Interviewer: The target is a DUF2732 family protein from Enterobacteriaceae.

Target sequence: MTTNKPMTGEQLDELMTVAVNMQRDSEKSGDRSTAMFAYAVQVAVLELRQVRDDVKAFAEVLEQAHKEARDL

Starting minibinder: MSKKLSDEEKKKRKKLKKAQIKFLKNAKKTLSKLYDRLEKLAEGMNSDVAKEILELLKNEIDALDEEIDEAKKQ

Computed backbone of the complex, before any changes:
């Protein structure tokens, strides 16, 4: 059974830490494939945070627009 | 009183709905491209941790799909 809940900020912080450590360890051992994966995970975490910030900012714009329509 | 929400409000809501859907679709496209990249890299790893990371990202993408579907129904 899969969950539909998005990752929490704590889970994203944890995932970033795991990815940074994985990249560091993989580079030390010469495991290029794992290092590339770990870097891609870091990019994905940063992009997800940016997406969430943009959606939140957009939701605030929508809420303000609905408030203004109701007050007329 | 009821006519306040006729053409102007309907038009504004349609514009906001389109903008919301566009934001969500762009977010989904970005995460889907990253997911595809991670999936290919993970094929060479045979790692349970990599599989768990892919599943978490897939759940994020599925949540965006649900938000897109909900936005289309508004």
């Amino acid at each position: 059974m899969t969950t539909n809940k998005p990752m929490t900020g704590e889970q994203l912080d944890e995932l970033m830490t795991v990815a940074v450590n994985m990249q560091r360890d993989s580079e030390k051992s010469g495991d290029r494939s794992t290092a590339m994966f770990a870097y891609a995970v870091q990019v994905a975490v940063l992009e997800l945070r940016q997406v969430r910030d943009d959606v939140k900012a957009f939701a605030e714009v929508l809420e303000q627009a609905h408030k203004e329509a109701r007050d007329l | 009183m009821s006519k306040k929400l006729s053409d102007e409000e309907k038009k504004k809501r349609k514009k906001l709905k389109k903008a919301q859907i566009k934001f969500l679709k762009n977010a989904k496209k970005t995460l889907s491209k990253l997911y595809d990249r991670l999936e290919k890299l993970a094929e060479g790893m045979n790692s349970d941790v990599a599989k768990e990371i892919l599943e978490l990202l897939k759940n994020e993408i599925d949540a965006l799909d649900e938000e897109i579907d909900e936005a289309k129904k508004q």

Designer: All structures and outcomes here are model predictions, untested by experiment.

Interviewer: Binder A19 touches target F58, binder A27 target V51, and binder I53 target L15, F37 and V41. True or false: A19W+A27I+I53L weakens predicted binding.

Designer: True, greatly, and the binder cannot be placed reliably. Added bulk or altered branching may spoil the fit, but no single mutation can be blamed.

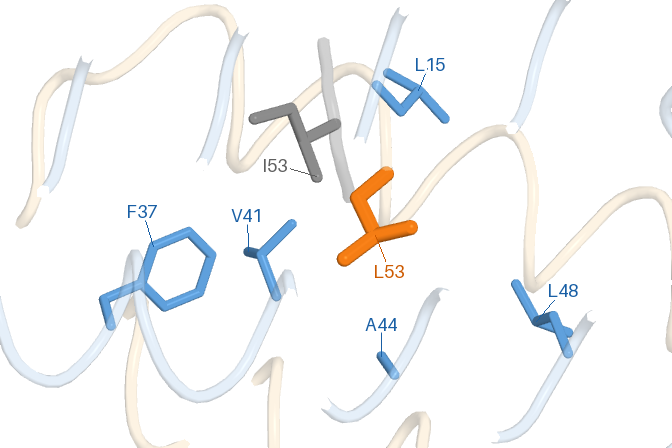
I53L beside target L15, F37 and V41, with the old side chain gray, the new one orange and target residues blue. Only one of the repeated predictions is pictured each time, with dashes for its possible hydrogen bonds; a bond that most other predictions lack is treated as absent in the text.

Interviewer: Binder A50, in the second helix, rests against target F37. How does A50T change predicted affinity?

Designer: It falls. Threonine still meets target F37, but binder F23 loses target F58. The larger side chain may shift how the helices sit.

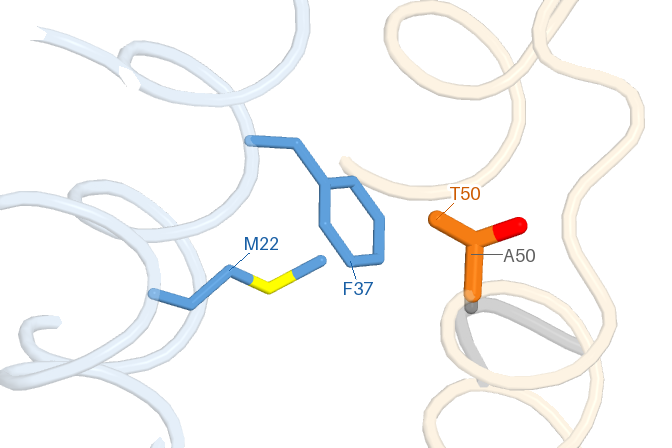
A50T with target M22 and F37.

Interviewer: Binder A27 meets target V51, while the binder's loop residue G44 has no steady partner. Is A27V+G44N predicted to bind more strongly than the current lead?

Designer: No, about equally. Valine keeps target V51 and asparagine grazes target S33, apparently adding little. The starting design remains the current lead.

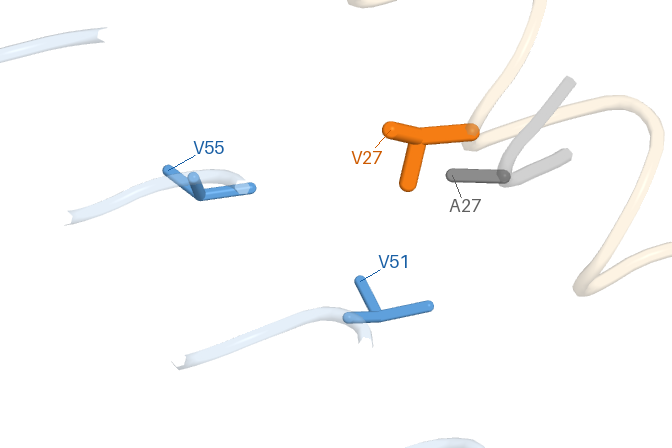
A27V with target V51 and V55.

Interviewer: Binder E60 touches target P6, M7 and L48, hydrogen-bonds to that methionine's backbone and forms a salt bridge with target R52. Does modelled binding survive E60T intact?

Designer: No, it weakens, and the binder's placement becomes uncertain. Short, uncharged threonine probably cannot replace those polar links.

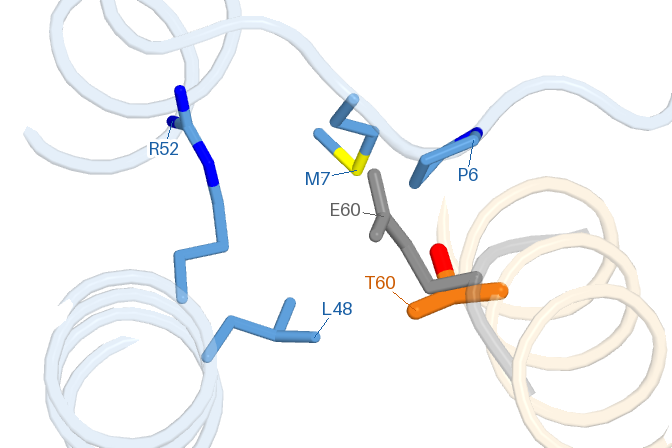
E60T with target P6, M7, L48 and R52.

Interviewer: Binder A42 lies against target F37, and binder E55 has no steady contact. Is A42F+E55Y a gain or a loss?

Designer: Seemingly a loss in predicted binding, with no dependable arrangement. A new ring may crowd target F37, though the tyrosine could also contribute.

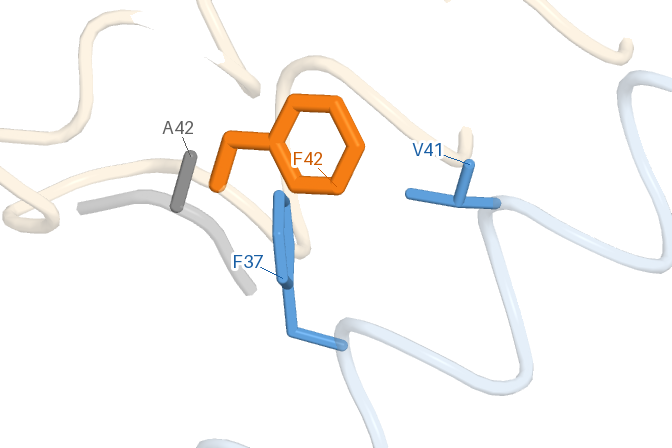
A42F with target F37 and V41.

Interviewer: Binder E66 only brushes target N4. True or false: E66I weakens predicted binding.

Designer: False; it barely shifts. Isoleucine settles against target N4, but a hydrophobic group probably gains little from this polar loop residue. The mutation is not kept.

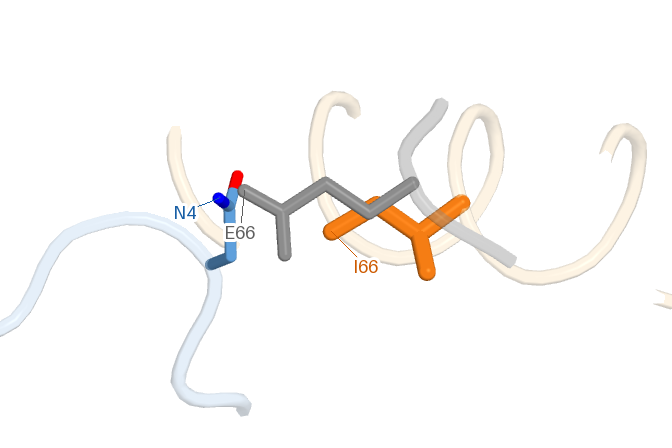
E66I with target N4.

Interviewer: Neither binder M1, at the chain's start, nor binder R13, in the first helix, steadily touches the target. What does M1S+R13A do to predicted affinity?

Designer: It rises, making this the current lead. Alanine grazes target L62 and H66, binder F23 gains target V51, and binder L57 gains target A44. Removing a long arginine may let the helices settle closer, though the two mutations are not separated.

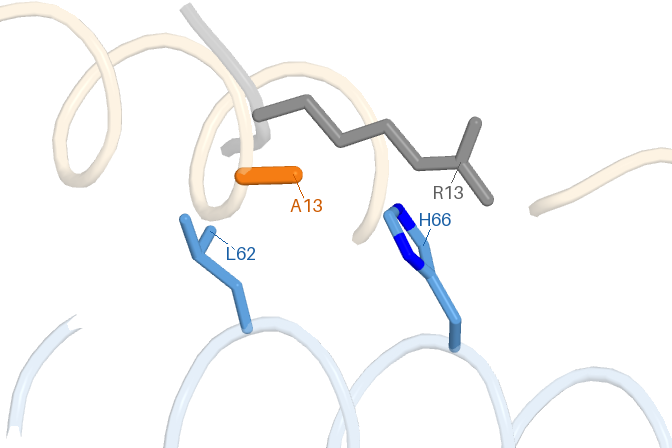
R13A with target L62 and H66, the old binder laid onto the new pose.

Interviewer: Binder L31 touches target E47 and L48, while binder E60 holds its links to target M7 and R52. Is L31F+E60A predicted to bind more strongly than the current lead?

Designer: No, far more weakly, with no reliable placement. Alanine cannot make glutamate's polar links, and phenylalanine may add crowding near target L48.

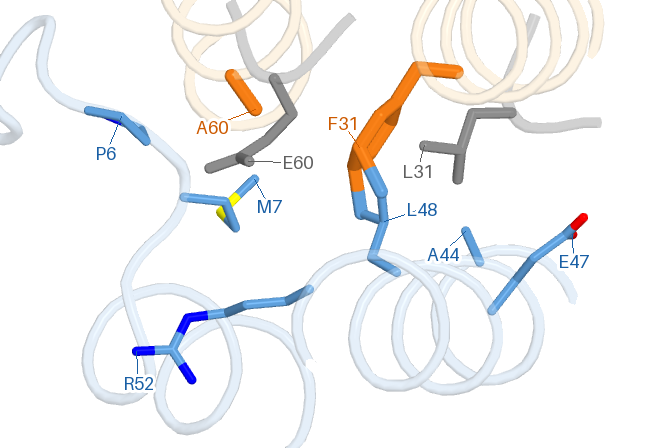
L31F+E60A with target M7, E47, L48 and R52.

Interviewer: Binder D65, in the second helix, has no steady target partner. Does modelled binding survive D65Q?

Designer: Yes, and it improves, so D65Q joins the current lead. Glutamine has no steady partner either, but binder A63 now touches target N4, and binder E66 hydrogen-bonds to that residue's backbone. The effect seems indirect, perhaps because glutamine suits helices better than aspartate.

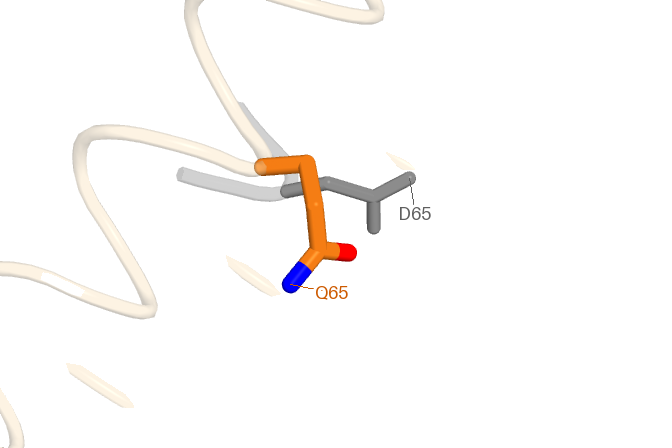
D65Q, with no target residue close enough to draw.

Interviewer: Binder E9 touches target A69 near the like-charged target E68, and binder E60 still links target M7 and R52. Is E9W+E60L a gain or a loss?

Designer: Seemingly a large loss in predicted binding. Tryptophan covers target A65, E68 and A69. Leucine keeps contact with target P6, M7 and L48 but loses the hydrogen bond and salt bridge. Packing alone appears insufficient there, although tryptophan may share the blame.

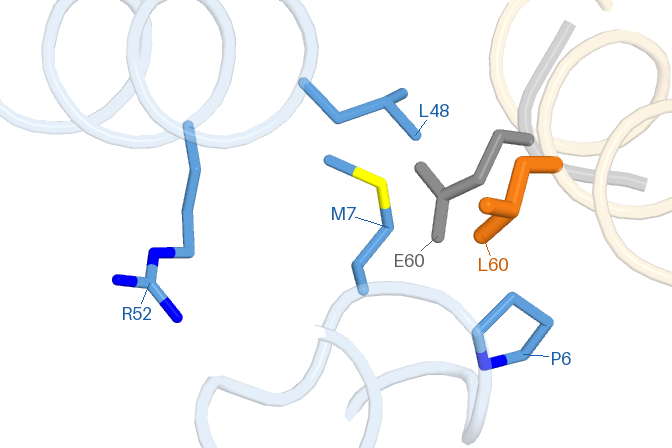
E60L with target P6, M7, L48 and R52.

Interviewer: Binder A19 brushes target F58, binder Q20 rests on it, and binder L64 skims target V51 and R52. True or false: A19L+Q20L+L64R weakens predicted binding.

Designer: True, severely, leaving no trustworthy arrangement. Crowding around target F58 or repulsion between the new arginine and target R52 could be responsible.

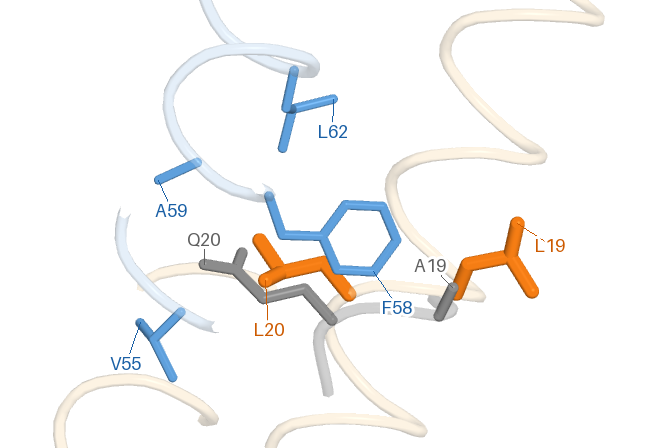
A19L+Q20L with target V55, F58, A59 and L62.

Interviewer: Binder Q20 touches target F58; binder F23, target D54, V55 and F58; and binder L31, target E47 and L48. Describe the change in predicted affinity with Q20H+F23N+L31V.

Designer: It rises, and all three enter the current lead. Histidine spreads across target F58, A59 and L62, asparagine keeps target F58, and valine keeps target L48. Histidine's broader contact and reduced bulk at the other two positions may together improve the fit.

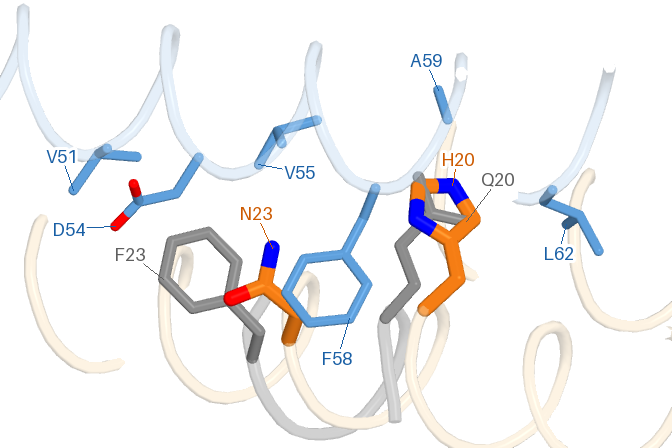
Q20H+F23N with target D54, F58, A59 and L62.

Interviewer: Binder L16 meets target V61, and binder L56 meets target M7. Is L16N+L56Y expected to bind more strongly than the current lead?

Designer: No, much more weakly. Asparagine meets target L62 instead, tyrosine touches target M7 and L15, and binder E60 loses its packing against target M7. A polar residue facing a hydrophobic patch and disturbance near the target's loop could both cost.

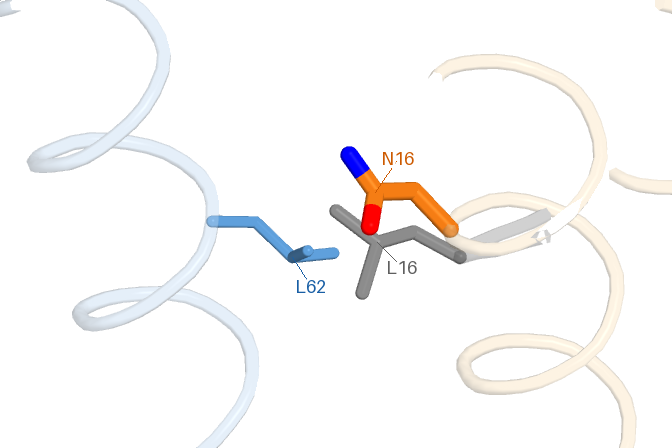
L16N with target L62, the old binder laid onto the new pose.

Interviewer: Binder L38 nestles among target F37, A40 and V41, while binder E66 hydrogen-bonds to target N4. Does modelled binding survive L38W+E66M intact?

Designer: No, it weakens sharply, and the binder's position is unresolved. Tryptophan is probably too large for that site, and methionine cannot reproduce glutamate's hydrogen bonds.

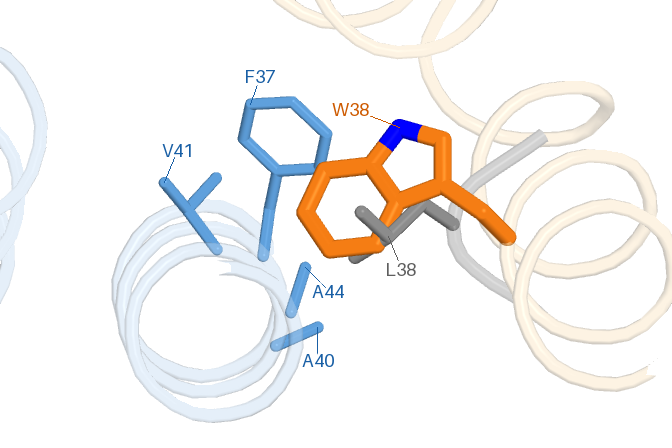
L38W with target F37, A40, V41 and A44.

Interviewer: Binder L24 touches target V55, and binder A63 touches target N4. Is L24M+A63R a gain or a loss?

Designer: A predicted loss. Methionine keeps target V55 and arginine reaches target N4, K5 and P6, but binder E60 loses its hydrogen bond and salt bridge. Arginine may displace the target's loop, trading valuable links for poorer contacts.

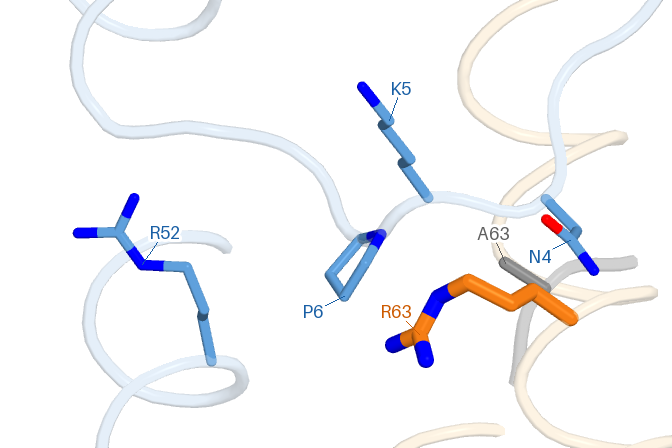
A63R with target N4, K5, P6 and R52.

Interviewer: Binder E9 touches target A69, and binder A27 now only skims target V51 and V55. True or false: E9Q+A27G weakens predicted binding.

Designer: False, it strengthens, and this becomes the current lead. Glutamine reaches target A69 and L72, while glycine grazes target V51. Binder A13, N23 and L64 gain target A65, D54 and V51, respectively. Removing a negative charge near target E68 may help, as may the room glycine leaves.

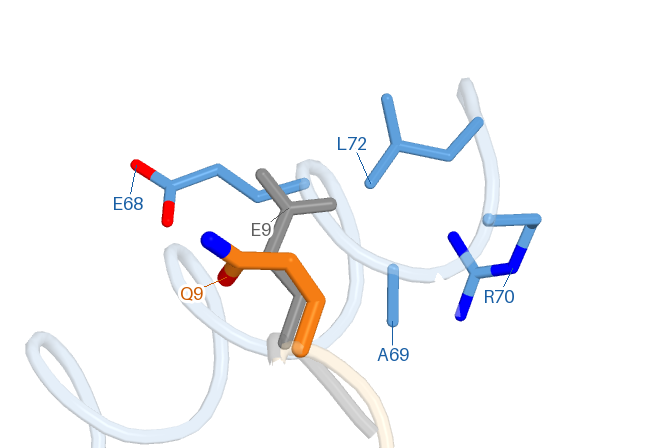
E9Q with target E68, A69 and L72.

Interviewer: Binder N23 touches target D54 and F58, hydrogen-bonding to the former's backbone, and binder L24 meets target V55. How does predicted affinity respond to N23Y+L24Y?

Designer: It falls steeply. The tyrosines keep those partners, but the hydrogen bond disappears, binder L5 and Q9 lose target L72, and binder A13 loses target A65. Two large rings may lever the first helix away.

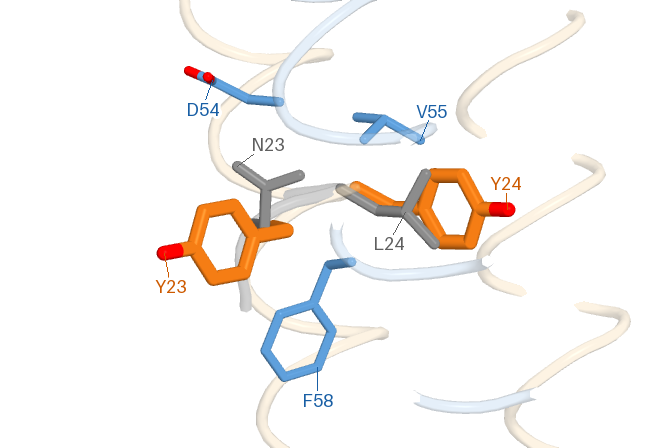
N23Y+L24Y with target D54, V55 and F58.

Interviewer: Binder L34 touches target A44 and E47. Binder E66 contacts target M1, T2 and N4, hydrogen-bonding to the last, and binder E67 forms a salt bridge with target R52. Is L34D+E66M+E67L predicted to bind more strongly than the current lead?

Designer: No, about equally, so it is not kept. Aspartate retains target A44 but sits near the like-charged target E47, methionine has no steady partner, and leucine grazes target V55. Binder E60 gains packing against target P6 and L48, yet the contacts do not readily explain why the losses cost so little.

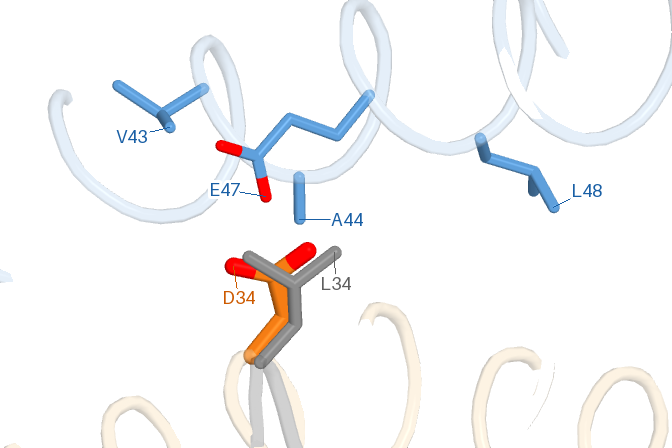
L34D with target A44, E47 and L48.

Interviewer: Binder G27 grazes target V51, the binder's loop residue M45 touches target T34 and F37, and binder E67 pairs with target R52. Does modelled binding survive G27L+M45I+E67D intact?

Designer: No, it weakens greatly. Leucine meets target V51, R52 and V55, isoleucine meets target S33 and F37, and aspartate loses the salt bridge. Binder L5, Q9 and L16 also lose contacts, so leucine may wedge the helices apart, though its effect is not isolated.

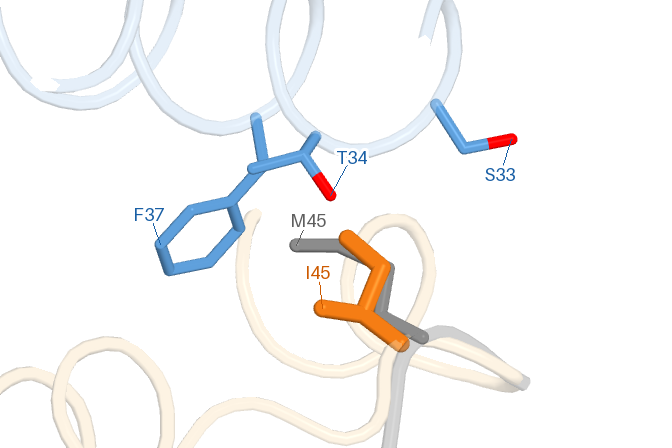
M45I with target S33, T34 and F37.

Interviewer: Which design is best overall?

Designer: The one carrying M1S+E9Q+R13A+Q20H+F23N+A27G+L31V+D65Q. It is predicted to bind far better than the start, with a confidently modelled interface.

Final sequence: SSKKLSDEQKKKAKKLKKAHIKNLKNGKKTVSKLYDRLEKLAEGMNSDVAKEILELLKNEIDALQEEIDEAKKQ

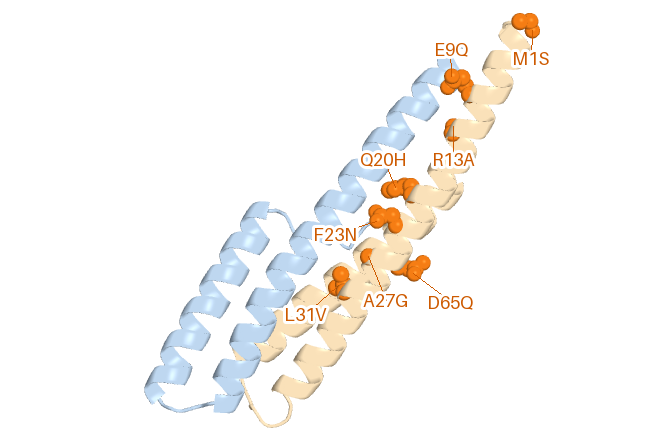
The whole final complex, with the target pale blue, the binder pale orange and side chains that differ from the start as orange spheres.

Interviewer: What does this target want from a binder?

Designer: The predictions favor glutamate at binder position 60, linking the backbone of target M7 with target R52. Every design replacing it fares worse, including the lone threonine substitution. The polar links of binder E66 and E67 appear more dispensable.

Around target F37 and V41, they favor retaining the binder's hydrophobic L38, M45 and I53, with small alanines at 42 and 50. Along the target helix from L48 to L62, the favored binder has leucines at 16 and 24, histidine at 20, a hydrogen-bonding asparagine at 23, a small residue at 27 and valine at 31. Uncharged residues at binder 9, 13 and 65 accompany gains, though only D65Q is isolated.

The predictions argue against large additions at binder 19, 24, 27, 38, 42 and 63, with the caution that this evidence comes from combined mutations. Extra local contacts seem to help little when they disturb binder E60 or loosen the first helix's hold on the target's far end.